The target is a DUF2132 domain-containing protein, and the sequence used here may represent one domain of it.

Target sequence: MSSIQPNNPLHGKTLEMILTELVNRFGWEELGYQIRINCFISNPSIKSSLTFLRKTPWARQKVEELYIKKIKA

The starting design, a 90-residue helical minibinder: SPEEFIEATKQTILLMLDILEEMLEEGASSKAIDKVLQIAINLMEKGAPFEEKVGGDSFSKFLSDPEFNKRMKNIINRLDEQIEEEKANQ

This is the structural model for those sequences.
């Protein structure tokens, strides 16, 4: 029996996809205001931000929550 | 030494979490809490690339610790709730 969690709002979404969509939709400046992490504010990039987010579960979770609230809601 | 810097950084972050939790309990302003929180987050962001350059995983394990993350999430959520309540009362 395969996993049957199709109602997970992050289903099929990698962290890179989530961050990329947030940046494309709102820009780094708005993202940095919503989640005040320096990697979104000072010389932001997808690569540097993913490096921090992958190591830092609370930060990753805030990014995922914002995505659900602003994009999937 | 790199090991001493990493350990001192972890202890400083933990002290700042203690301070943040006390500030929330005592009803400090959201601006004051946010300022301290931003300093703590900056230390996390500086420690991770430093450790990556010198090799090791002690700071990465610290950042991924379940209890640490539970404390961080609680602090951030309580601050966000306080800010939202302040906005609703304007």
């Amino acid at each position: 029996m395969s996993s049957i969690q199709p109602n997970n709002p992050l289903h099929g979404k990698t962290l890179e996809m989530i961050l990329t969509e947030l940046v494309n939709r709102f820009g780094w400046e708005e993202l940095g205001y919503q989640i005040r992490i320096n990697c979104f504010i000072s010389n932001p990039s997808i690569k540097s931000s993913l490096t921090f987010l992958r190591k830092t579960p609370w930060a990753r979770q805030k990014v995922e929550e914002l995505y659900i609230k602003k994009i999937k809601a | 030494s790199p090991e001493e810097f990493i350990e001192a950084t972890k202890q400083t972050i933990l002290l700042m979490l203690d301070i943040l939790e006390e500030m929330l309990e005592e009803g400090a302003s959201s601006k004051a809490i946010d300022k301290v929180l931003q300093i703590a987050i900056n230390l996390m962001e500086k420690g991770a690339p430093f450790e990556e350059k010198v090799g090791g995983d002690s700071f990465s394990k610290f950042l991924s610790d379940p209890e640490f993350n539970k404390r961080m999430k609680n602090i951030i959520n309580r601050l966000d709730e306080q800010i939202e309540e302040e906005k609703a009362n304007q």

The site on the target is largely helical. It comprises the stretch from R36 to C39 and a region between F52 and K62, where the aromatic F52 and W58 lie among polar and basic side chains. The binder meets it with helices 2, 3 and 4. All structures and effects on binding described here are computed rather than measured. Each mutant is made from, and compared with, the best design so far, called the template.

## Q38→D

For the Q38→D mutant, the predicted strength of binding shrinks. In helix 2, binder Q38 rests against target R36 and hydrogen-bonds to its backbone, whereas aspartate hardly reaches that residue. Binder I41 and D80 gain contacts with R36, but binder I76 parts from target K62. Although a negative charge might seem suited to a neighbouring arginine, glutamine's length and hydrogen-donating amide probably matter more here. The template keeps Q38.

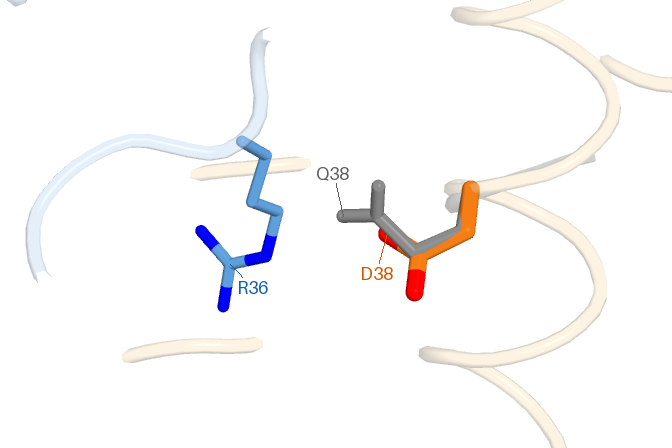
Q38→D beside target R36, with the old side chain in gray, the new one in orange and the target in blue. Each close-up shows one of several predicted models, with close polar atoms joined by dashes; the discussion ignores those that don't recur across predictions.

## S60→W + K73→Q

S60→W + K73→Q appears strongly detrimental to predicted binding. In helix 3, the tryptophan lies against target K55, which serine only grazed, while in helix 4 the glutamine loses most of lysine's contact with target Q61. The bulky ring may fit poorly, or the long basic side chain may be missed. The pair does not separate these possibilities, and neither substitution is kept.

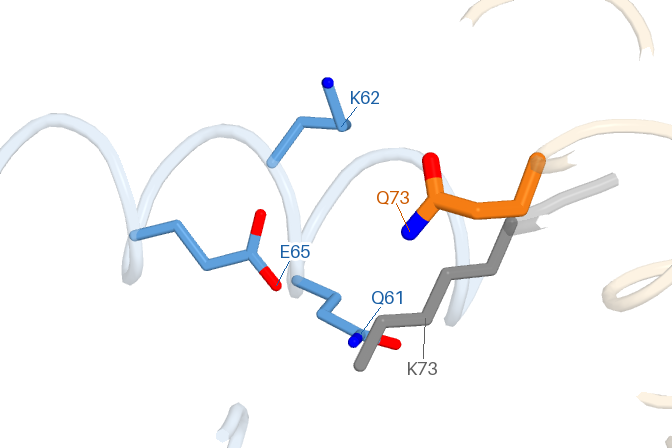
K73→Q with target Q61, K62 and E65.

## S60→K + S64→N

Against the target, S60→K + S64→N makes for a far worse predicted binder. Within helix 3, N64 settles against target P57, but K60 finds no lasting partner and may be repelled by target K55. Elsewhere, binder Q38 gains a backbone hydrogen bond with target N38, and binder E45 loses contact with target I37. These shifts do not clearly explain so large a loss, and the template stands.

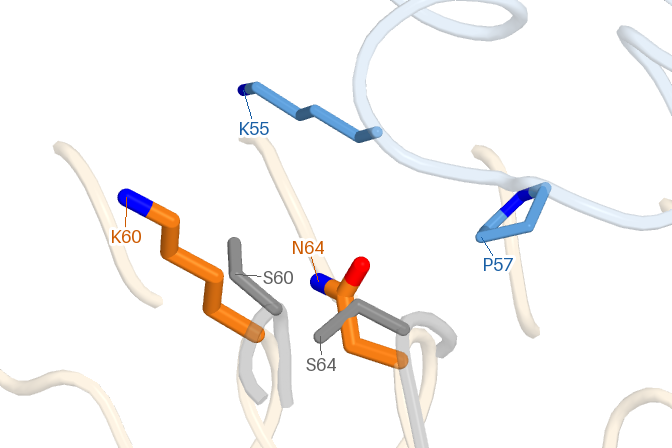
S60→K + S64→N with target K55 and P57.

## M44→Q

With M44→Q included, the binder is expected to outbind the template. Methionine at this helix 2 position lies against target F52 and W58. Glutamine preserves that packing and adds a hydrogen bond to W58. Tryptophan has a polar NH in an otherwise hydrophobic ring system, so an amide on a chain of roughly methionine's length plausibly satisfies both aspects of it. This mutant becomes the template.

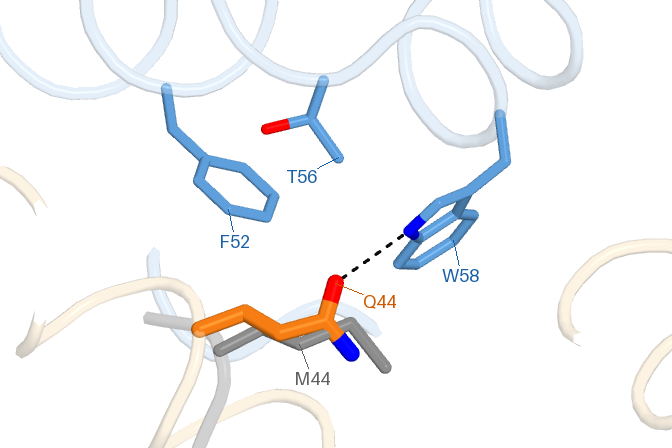
M44→Q with target F52, T56 and W58.

## I41→A + E45→G

For the I41→A + E45→G mutant, computed binding strength falls sharply. In the template's helix 2, I41 contacts target I37 and W58, while E45 hydrogen-bonds to the backbone of target N38 and C39 and leans on F52. The mutant cannot be placed reliably on the target, so its contacts are unknown. Truncation presumably removes both packing and polar anchoring, and glycine may also loosen the helix. The pair is discarded.

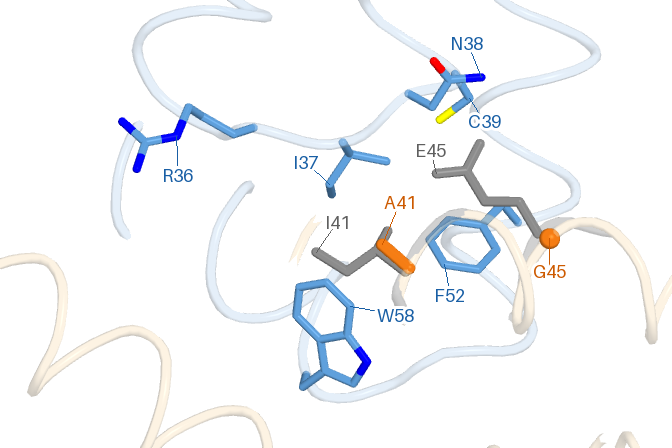
I41→A + E45→G laid onto the template's pose, with target R36, I37, N38, C39, F52 and W58.

## Q44→D

Q44→D appears highly detrimental to modelled binding. Aspartate still touches target F52 and hydrogen-bonds to W58, but it no longer packs against the tryptophan. Methionine offered packing alone at W58, aspartate offers the hydrogen bond alone, and glutamine, the most favored, offers both. Aspartate probably suffers from its shorter reach and from the cost of holding a charge beside aromatic rings. Q44 stays.

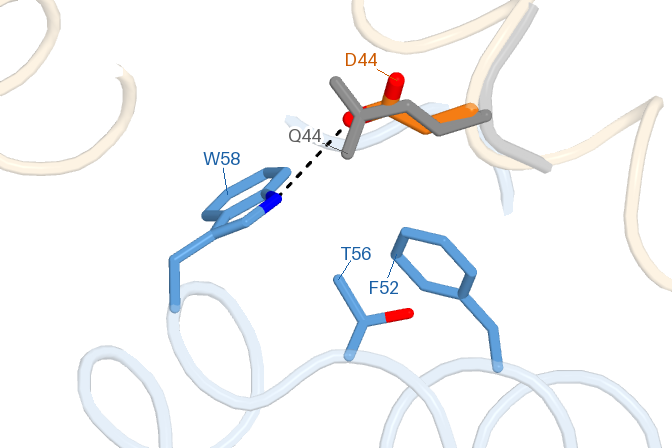
Q44→D with target F52, T56 and W58.

## I41→A + E45→K

Against the target, I41→A + E45→K is predicted to make a much poorer binder. A41 still meets target W58 but no longer reaches I37. K45 remains against target F52, but its backbone hydrogen bonds go to C39 and F40 instead of N38 and C39. Packing is also lost between binder Q38 and target R36, and between binder K73 and target Q61. Lysine donates hydrogen bonds where glutamate accepts them, which may force a less suitable arrangement, although the smaller residue at 41 could share the blame. The template is unchanged.

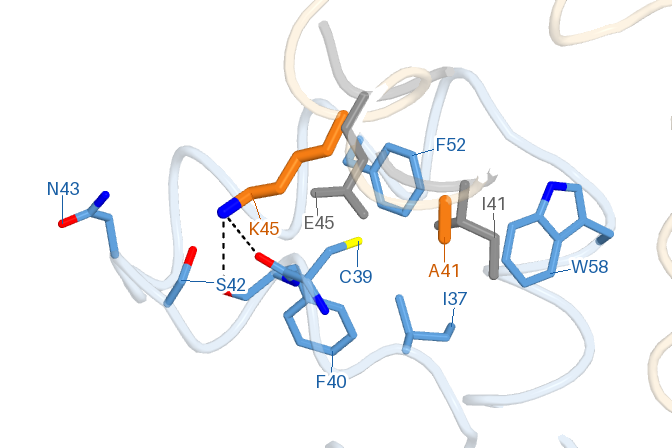
I41→A + E45→K with target I37, C39, F40, S42, N43, F52 and W58.

## A48→V + K73→R

As long as A48→V + K73→R is included, the binder is predicted to outbind the template. In helix 2, alanine only brushed target K55, whereas valine rests against both F52 and K55. In helix 4, arginine retains lysine's contact with target W58 but gives up the packing and hydrogen bond with Q61. Valine's added hydrophobic surface is a plausible source of the gain, but neither substitution is tested alone. Both pass into the new template.

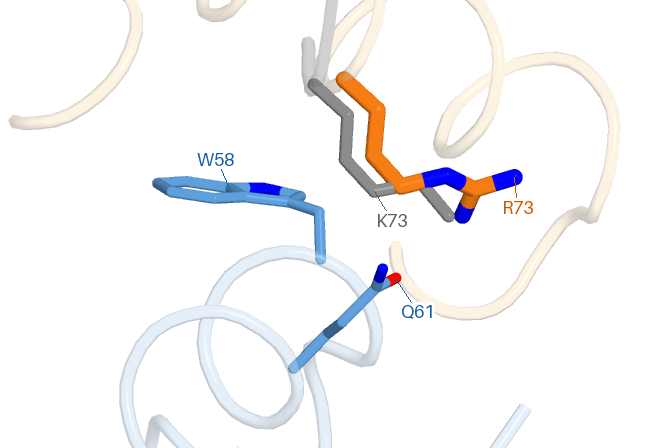
K73→R with target W58 and Q61.

## D80→E

For the D80→E mutant, the predicted strength of binding persists. Either acid at this helix 4 position forms a salt bridge with target K62, whose flexible side chain probably accommodates the difference in length. The template retains D80.

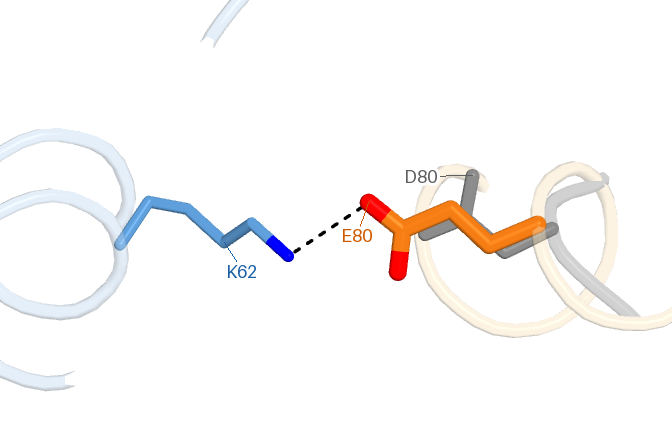
D80→E with target K62.

## D18→P + S64→A

D18→P + S64→A appears largely inconsequential for computed binding. Binder position 18, in helix 1, has no stable contact with the target, and position 64 only skims target K55 and P57 as either serine or alanine. Proline generally disrupts helices, so this result should not be read as evidence that folding is unaffected. Neither substitution is carried forward.

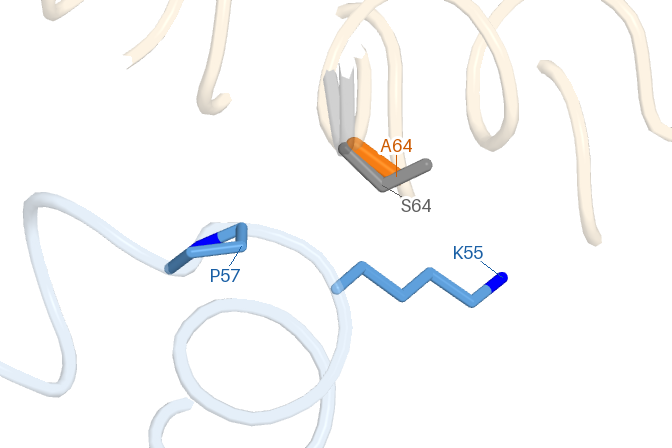
S64→A with target K55 and P57.

## K35→E

Against the target, K35→E makes for an essentially unchanged binder in the prediction. Although position 35 belongs to helix 2, neither side chain engages the target persistently, which probably explains why reversing the charge matters so little. K35 remains.

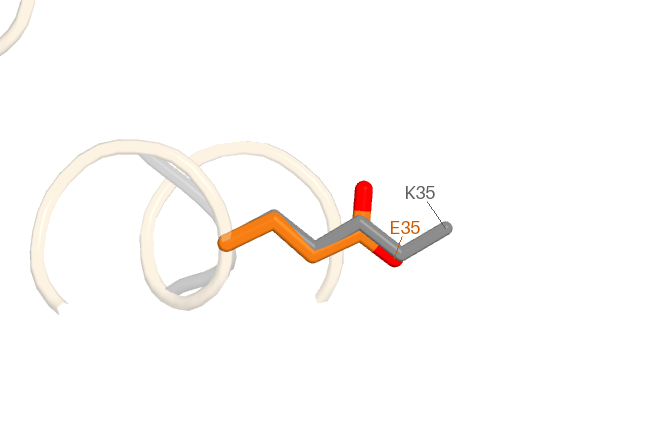
K35→E, with no target residue near enough to be drawn.

## L63→I + N69→R

With L63→I + N69→R included, the binder is expected to underperform the template by a wide margin. In helix 3, isoleucine sits more closely against target K55 and T56 than leucine did, and binder I41 and S64 gain contacts with target R36 and P57, respectively. In helix 4, however, arginine keeps only the contact with P57, losing asparagine's packing against target W58 and its hydrogen bond to that residue's backbone. The added contacts may fail to compensate for a well-placed amide, though the effect of each substitution is unresolved. Both are dropped.

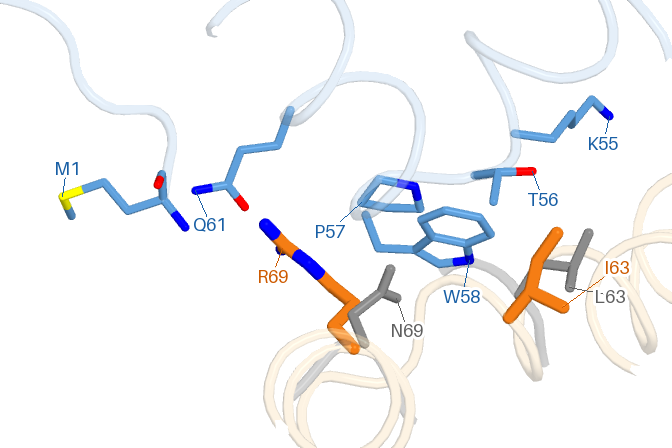
L63→I + N69→R with target K55, T56, P57, W58 and Q61.

## S60→E

For the S60→E mutant, modelled binding strength holds about steady. In the current template, binder S60 hydrogen-bonds to target K55. Glutamate lies against that lysine instead, while binder V48 loses its own contact with it, so gains and losses may roughly cancel. Serine thus seems replaceable, but the template keeps it.

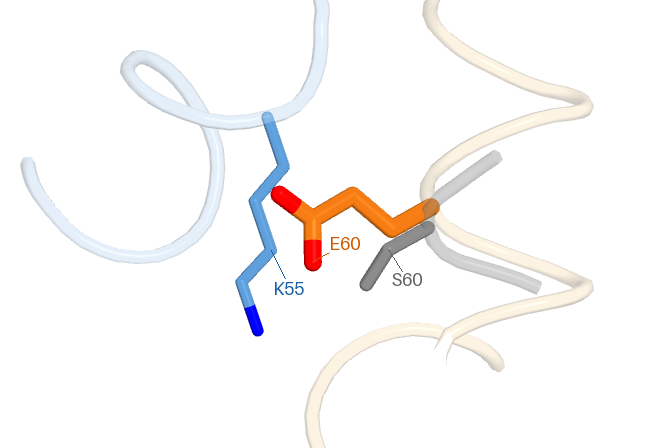
S60→E with target K55.

## E45→A + L63→R

E45→A + L63→R appears severely detrimental to predicted binding, and no dependable bound arrangement emerges. Alanine cannot reproduce glutamate's hydrogen bonds to the backbone of target N38 and C39, and offers little surface to I37 and F52. Arginine puts a positive charge near target K55, where leucine made only slight contact. Either could contribute, although every mutant that replaces E45 fares badly. Neither is adopted.

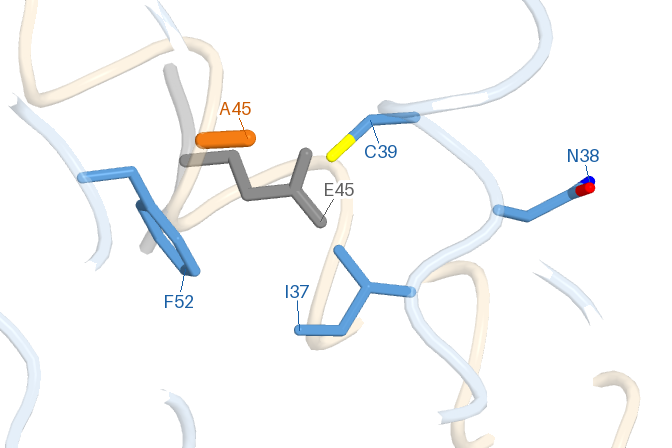
E45→A with target I37, N38, C39 and F52.

## E84→A

Against the target, E84→A makes for a binder of about the same predicted strength. Neither glutamate nor alanine at this position, late in helix 4, has a lasting partner on the target, so there is apparently little to lose or gain. The template keeps E84.

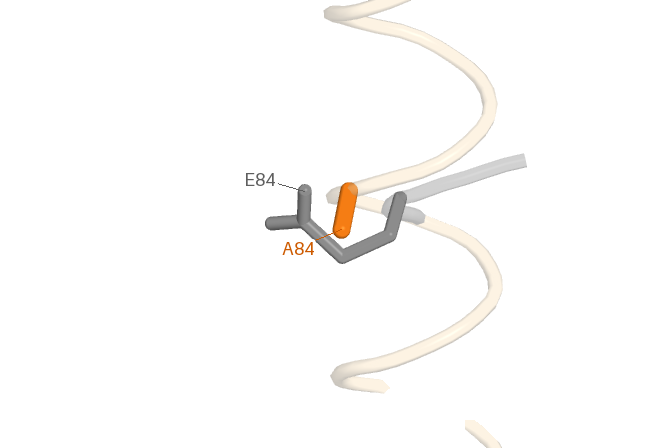
E84→A, with no target residue close enough to be shown.

## M16→L

With M16→L included, the binder is expected to track the template closely. The substitution exchanges similar hydrophobic side chains in helix 1, and neither maintains contact with the target. It is not retained.

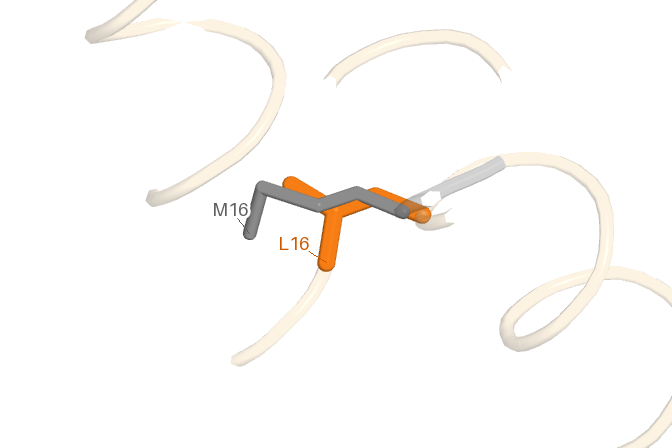
M16→L, with no target residue within drawing range.

## The resulting design and the target's preferences

The best design carries M44→Q + A48→V + K73→R. It is predicted to bind far better than the starting design, and its interface is modelled with confidence.

Final sequence: SPEEFIEATKQTILLMLDILEEMLEEGASSKAIDKVLQIAINLQEKGVPFEEKVGGDSFSKFLSDPEFNKRMRNIINRLDEQIEEEKANQ

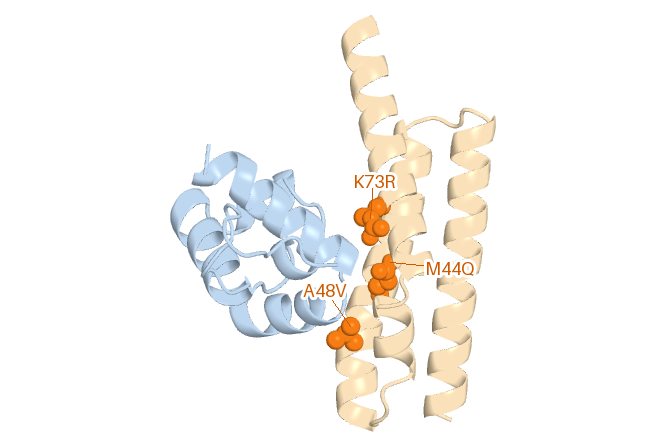
The whole final complex, with the target in pale blue, the binder in pale orange and the side chains that differ from the start as orange spheres.

The predictions favor a binder that covers target F52 and W58 while satisfying the polar groups around them. Binder I41, M72, R73 and I76 lie against W58, and V48 spans F52 and K55, although V48 and R73 are supported only as a pair. The clearest preference is at binder position 44, where a neutral amide is long enough both to pack against W58 and to hydrogen-bond with it.

Around this centre, the favored side chains reach the target's backbone: glutamate at binder position 45 for N38 and C39, and asparagine at 69 for W58, both inferred from paired substitutions. At the rim, binder D34 pairs with target R36, either acid at position 80 pairs with target K62, and glutamine is preferred to aspartate at 38. Binder position 60 accepts serine or glutamate, whereas tryptophan and lysine occur there only in poorly performing pairs.

Substitutions away from the interface bring no predicted benefit. Within it, the predictions argue against short acids at binder positions 38 and 44, against truncating I41 while replacing E45, and against trading hydrogen bonds to the target's backbone for extra contact at the edge of the site.